Researcher: The target is a LysR substrate-binding domain-containing protein from Faecalibacterium: MRVDQTERLLTGLKAGLYDMVFCSYQPGENGLRFTPVVELPFVVAMLKDDPLAKCPSITPDQLAGRPMVFTDSPAYSDLLRRMLGEYGIRPEIRGYSNEDSVLLSMVQAGLGVFISTDHPQMYSPDTVLVPLRQDRYRRYVYMVTRPGLAASTAVAQLIRYNQQRAVPEQGRQPRADGGDKQ

The starting design is a 70-residue minibinder: MLVEFKNFKAVIEILSKSGSSFARALAPVMEPVYEEVQKRNKESGGKIRVRFELDEDDDDPVVAIRFEED

Where do they meet?

Modeller: The binder's third strand pairs with the target strand running from Asp19 to Phe22. Its second helix lies across the target's Phe22, Val37 and Val38 and reaches the helix carrying Leu158. All structures and binding effects here come from computed models of the complex, not from measurements.

Researcher: What does Val33 to Leu do in the binder's second helix?

Modeller: Val33 rests against target Leu158. The mutation is predicted to be helpful, making this the current lead. Leucine keeps that contact and also reaches target Met20, probably filling the hydrophobic space more fully.

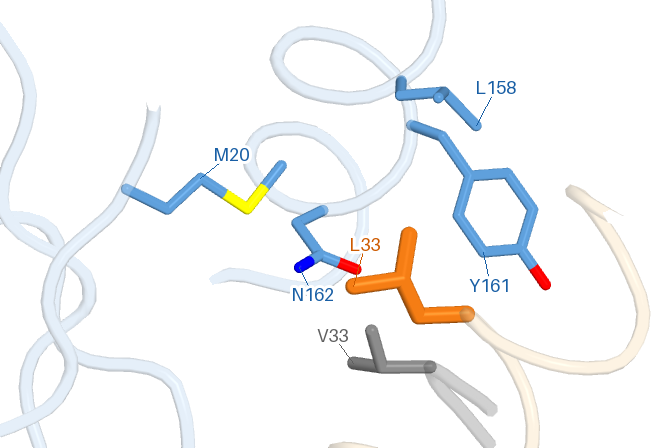
Val33 to Leu, with the old side chain gray, the new one orange, and target Met20, Leu158, Tyr161 and Asn162 blue. These views use one predicted model apiece and draw its polar contacts as dashes; the description keeps to bonds found in a majority of the models.

Researcher: And Ile65 to Val with Glu69 to Asp, in the third strand?

Modeller: Ile65 pairs with the target backbone and touches its Met20 and Phe22; Glu69 hydrogen-bonds to target Ser152. The pair is predicted to be harmful and is dropped. Those contacts persist, but binder Leu33 loses target Met20, hinting at looser packing.

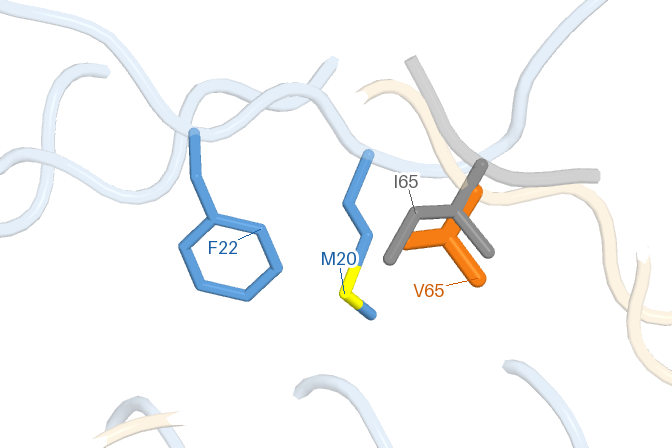
Ile65 to Val beside target Met20 and Phe22.

Researcher: What about Pro32 to Leu with Ile65 to Arg?

Modeller: Pro32, in the second helix, meets target Tyr161 and Arg165, while Ile65 covers target Met20 and Phe22. The prediction is very harmful, so the lead stands. Leucine only grazes proline's partners, and arginine loses Phe22. A charge may suit this hydrophobic patch poorly, though either mutation could be responsible.

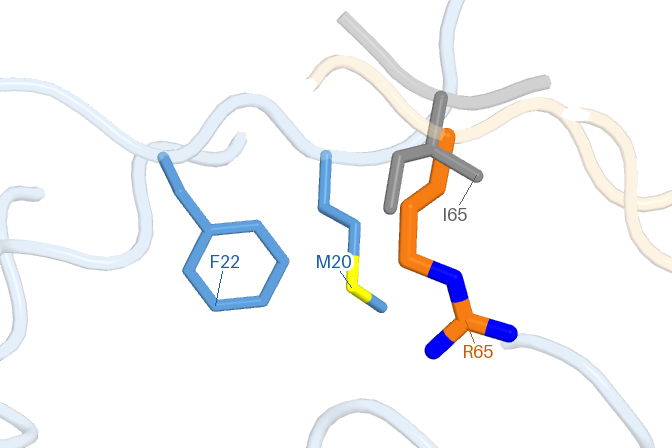
Ile65 to Arg beside target Met20 and Phe22.

Researcher: How does Ser21 to Pro fare, early in the second helix?

Modeller: Ser21 skims target Asp100 and Thr117. Proline is predicted to be harmful and is not kept. It settles against Thr117, while binder Leu33 trades target Met20 for Phe22. Its rigid ring and missing backbone NH may shift the helix.

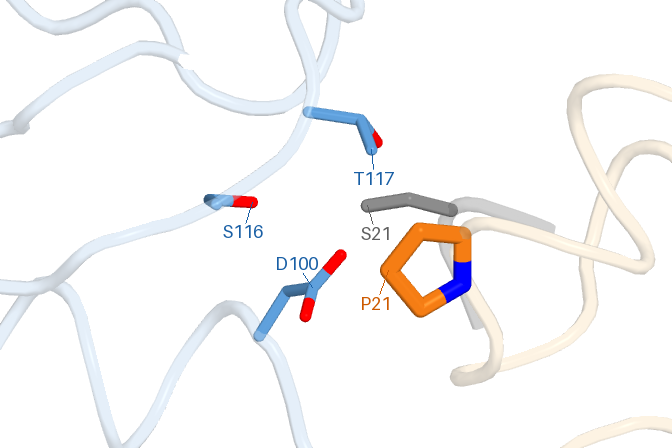
Ser21 to Pro near target Asp100, Ser116 and Thr117.

Researcher: And Arg24 to His, along the same helix?

Modeller: Arg24 hydrogen-bonds to target His119 and Gln121. The swap is predicted to be harmless but no gain, so arginine stays. Histidine lies against target His119 and Pro120 without those bonds, suggesting they contribute little.

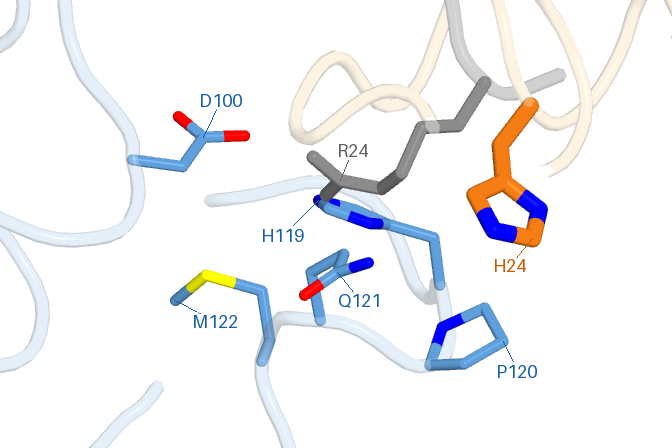
Arg24 to His near target His119, Pro120 and Gln121.

Researcher: What happens with Phe22 to Lys, Val63 to Ala and Phe67 to Met?

Modeller: The binder's helical Phe22 touches target Cys23, Ser24, Leu40 and Val141. In the third strand, Val63 pairs with the target's own Phe22, and Phe67 contacts target Asp19, Met20, Val155 and Leu158. Together the mutations are predicted to be very harmful and are discarded. The binder cannot be placed reliably, so its new contacts are unknown. Losing so much hydrophobic bulk is a plausible cause.

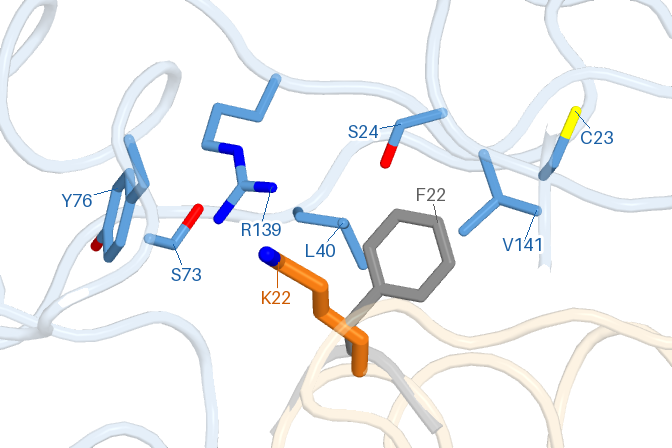
Binder Phe22 to Lys near target Cys23, Ser24, Leu40, Arg139 and Val141.

Researcher: What does Glu69 to Gln do?

Modeller: Glu69 hydrogen-bonds to target Ser152. The predicted effect is neutral, leaving the lead unchanged. Glutamine only brushes target Ser152 and Ala154, so that bond seems dispensable.

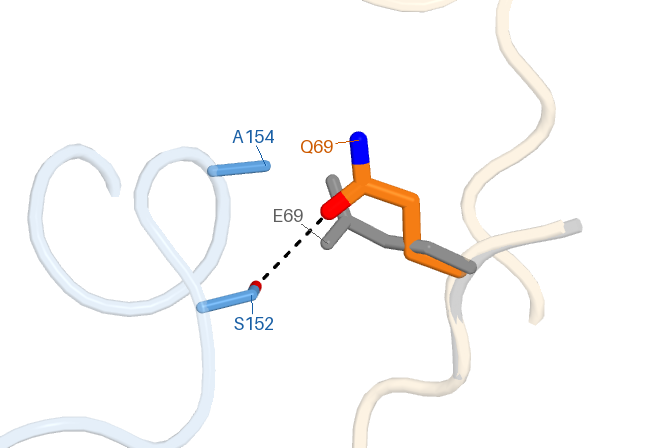
Glu69 to Gln beside target Ser152 and Ala154.

Researcher: How about Leu2 to Ile, Asp57 to Val and Ala64 to Leu?

Modeller: Leu2, in the first strand, touches target Gln5, Arg8 and Leu9. Loop residue Asp57 has no consistent partner, and Ala64, in the third strand, faces target Leu9 and Tyr18. This set is predicted to be harmful and is left behind. Ile2 disengages, Val57 makes only glancing contact, and Leu64 adds target Val21. Binder Leu33 loses target Met20 and Leu158, so the changes may unseat the helix.

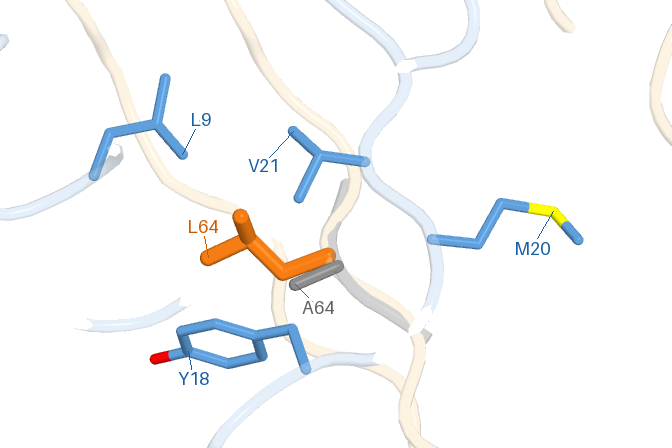
Ala64 to Leu among target Leu9, Tyr18, Met20 and Val21.

Researcher: And Val37 to Ala, in the second helix?

Modeller: Val37 leans on target Leu158. Trimming it is predicted to be harmless, without benefit, and valine remains. Alanine still reaches Leu158, which may be why so little changes.

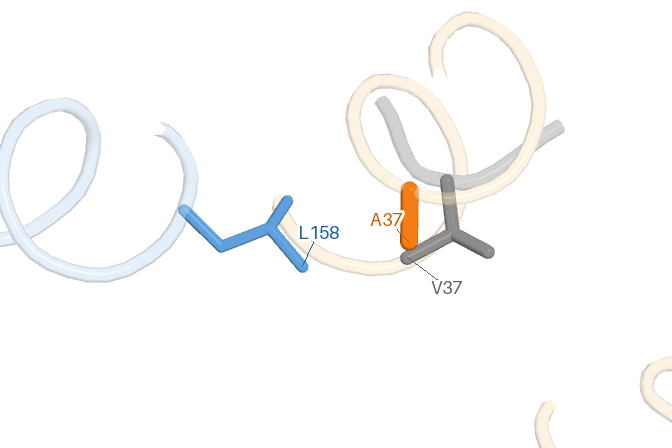
Val37 to Ala beside target Leu158.

Researcher: What of Phe22 to Asp with Leu26 to Ile, also in that helix?

Modeller: Binder Phe22 sits against target Cys23, Ser24, Leu40 and Val141, and Leu26 against target Phe22. The pair is predicted to be helpful and joins the current lead. Aspartate keeps Ser24 and forms a salt bridge with target Arg139, while isoleucine adds Val141. They may cooperate, one matching a charge and the other covering surface the ring vacated.

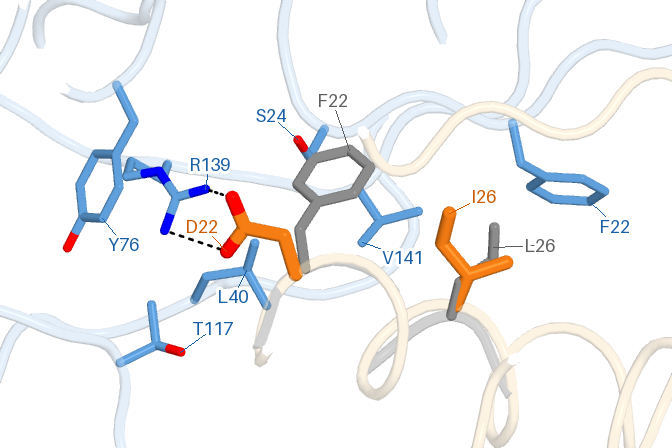
Binder Phe22 to Asp and Leu26 to Ile near target Phe22, Ser24, Arg139 and Val141.

Researcher: What comes of Glu36 to Gln, Ile48 to Leu and Phe67 to Leu?

Modeller: Helical Glu36 touches target Leu158 and Tyr161, and Ile48, in the second strand, grazes target Ala154 and Leu158. Phe67 spans target Asp19, Met20, Val155 and Leu158. The combination is predicted to be very harmful, and none of it is kept. Gln36 retains only Tyr161, Leu48 has no lasting contact, and Leu67 stops packing against Asp19 and Met20. Leucine may be too small to bridge the target's strand and helix.

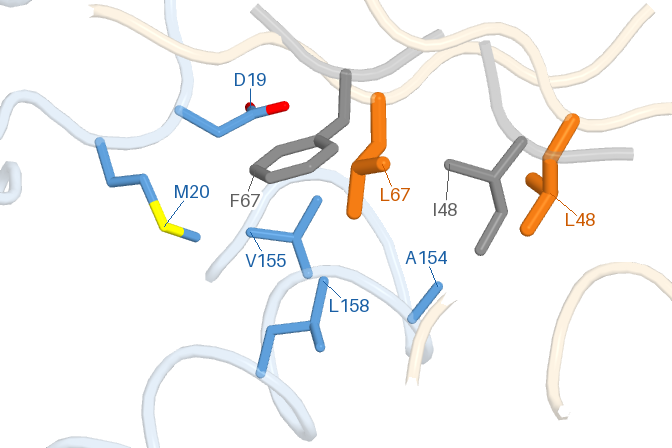
Phe67 to Leu and Ile48 to Leu near target Asp19, Met20, Ala154, Val155 and Leu158.

Researcher: And Gly19 to Asp, Asp55 to Asn and Arg66 to Lys?

Modeller: Loop residue Gly19 shares a backbone hydrogen bond with target Asp100, and Asp55, in the second strand, touches target Gln5. Arg66, in the third, contacts target Gly16 and Tyr18 and forms a salt bridge with target Asp19. Predicted to be helpful, all three enter the current lead. Asn55 and Lys66 keep the same partners. The binder's new Asp19 hydrogen-bonds to target Ser101, despite the like charge of nearby Glu99, and binder Asp60 gains bonds to target Gln5 and Thr6. These bonds may explain the gain, but no single mutation can be credited.

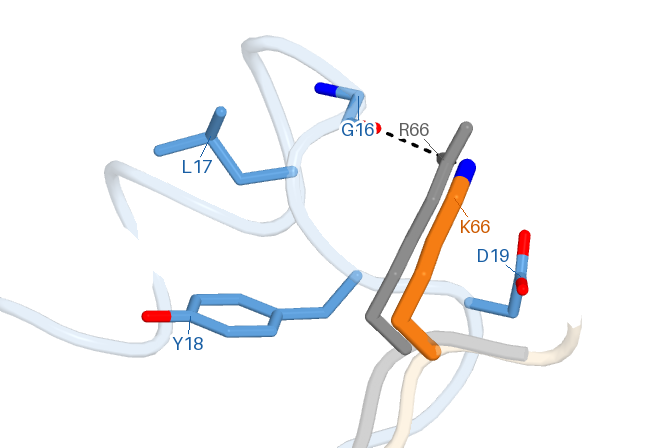
Arg66 to Lys beside target Gly16, Leu17, Tyr18 and Asp19.

Researcher: How do Ser20 to Ala, Ile65 to Thr and Lys66 to Arg fare?

Modeller: Ser20, in a loop, skims target Asp100; Ile65 touches target Phe22; Lys66 pairs its charge with target Asp19. The lead stays, as these are predicted to be harmful. Alanine changes little, threonine exchanges Phe22 packing for a hydrogen bond to target Met20's backbone, and arginine loses the salt bridge. The new bond probably cannot repay those losses.

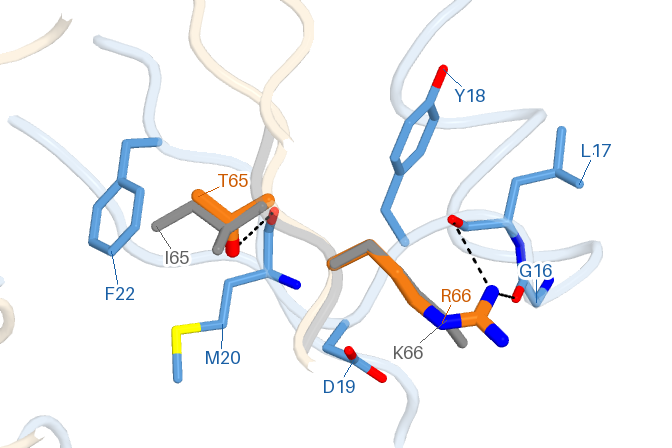
Ile65 to Thr and Lys66 to Arg near target Tyr18, Asp19, Met20 and Phe22.

Researcher: What about Ser18 to Met, Glu36 to Gln and Asp58 to Asn?

Modeller: In the binder's loops, Ser18 brushes target Gln121 and Asp58 lies against target Glu99. Glu36 touches target Leu158 and Tyr161. The mutations are predicted to be helpful, and this design becomes the current lead. Met18 finds no steady partner, Gln36 keeps Tyr161, and Asn58 hydrogen-bonds to target Asn98's backbone. Removing a negative charge beside Glu99 may help, though that change is not isolated.

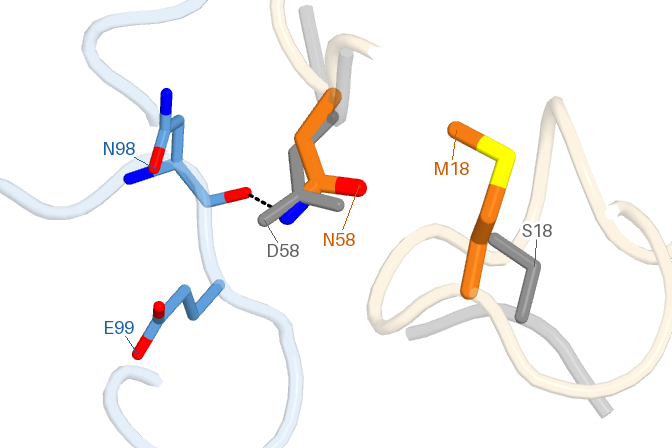
Asp58 to Asn and Ser18 to Met, with target Asn98 and Glu99.

Researcher: And Val63 to Phe, Ile65 to Tyr and Phe67 to Tyr?

Modeller: Val63 and Ile65 both touch target Phe22, while Phe67 contacts target Asp19, Met20, Val155 and Leu158. The predicted effect is very harmful, so the lead holds. Backbone pairing survives and Phe63 keeps its partner, but Tyr65 moves to target Met20 and Leu158, and Tyr67 to Ala154 and Val155. The larger side chains probably crowd the seam.

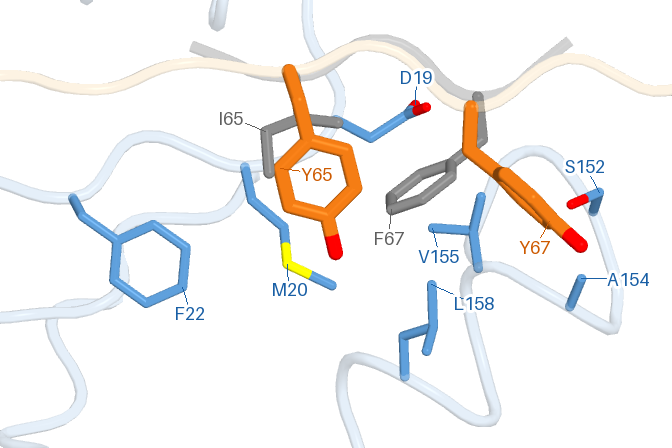
Ile65 to Tyr and Phe67 to Tyr near target Met20, Phe22, Ala154, Val155 and Leu158.

Researcher: Which design is best overall?

Modeller: The current lead, predicted to be far better than the start, with a confidently modelled interface: MLVEFKNFKAVIEILSKMDSSDARAIAPVMEPLYEQVQKRNKESGGKIRVRFELNEDNDDPVVAIKFEED

It carries Ser18 to Met, Gly19 to Asp, Phe22 to Asp, Leu26 to Ile, Val33 to Leu, Glu36 to Gln, Asp55 to Asn, Asp58 to Asn and Arg66 to Lys.

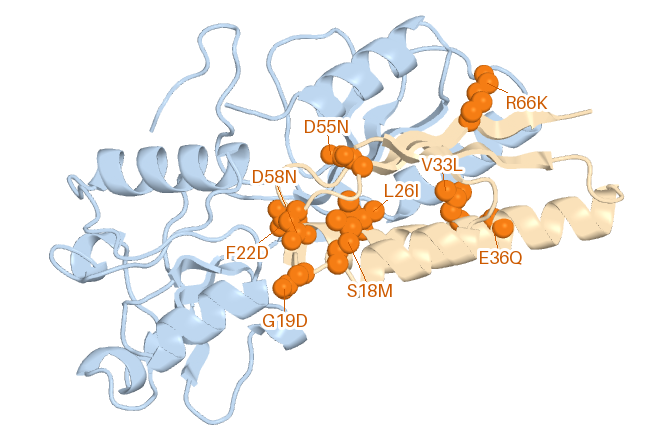
The final complex, with the target pale blue, the binder pale orange, and side chains that differ from the start as orange spheres.

Researcher: What does this target want from a binder?

Modeller: The predictions favor backbone pairing through binder positions 63, 65 and 67, backed by hydrophobic packing on target Met20, Phe22 and Leu158. Leucine at binder position 33 is the one gain isolated by a single mutation. Ile65 and Phe67 look worth preserving: every design replacing either fares worse, although each carries other mutations too.

Around that core, the predictions favor polar partners, each seen only in combination: binder Asp22 facing target Arg139, supported by binder Ile26; binder Asp19 reaching target Ser101; and neutral binder Asn58 beside target Asn98 and Glu99. Binder positions 24, 37 and 69 tolerate some change. The models argue against proline at 21 and, less certainly, against shrinking, enlarging or adding polarity to the hydrophobic side chains of the pairing strand.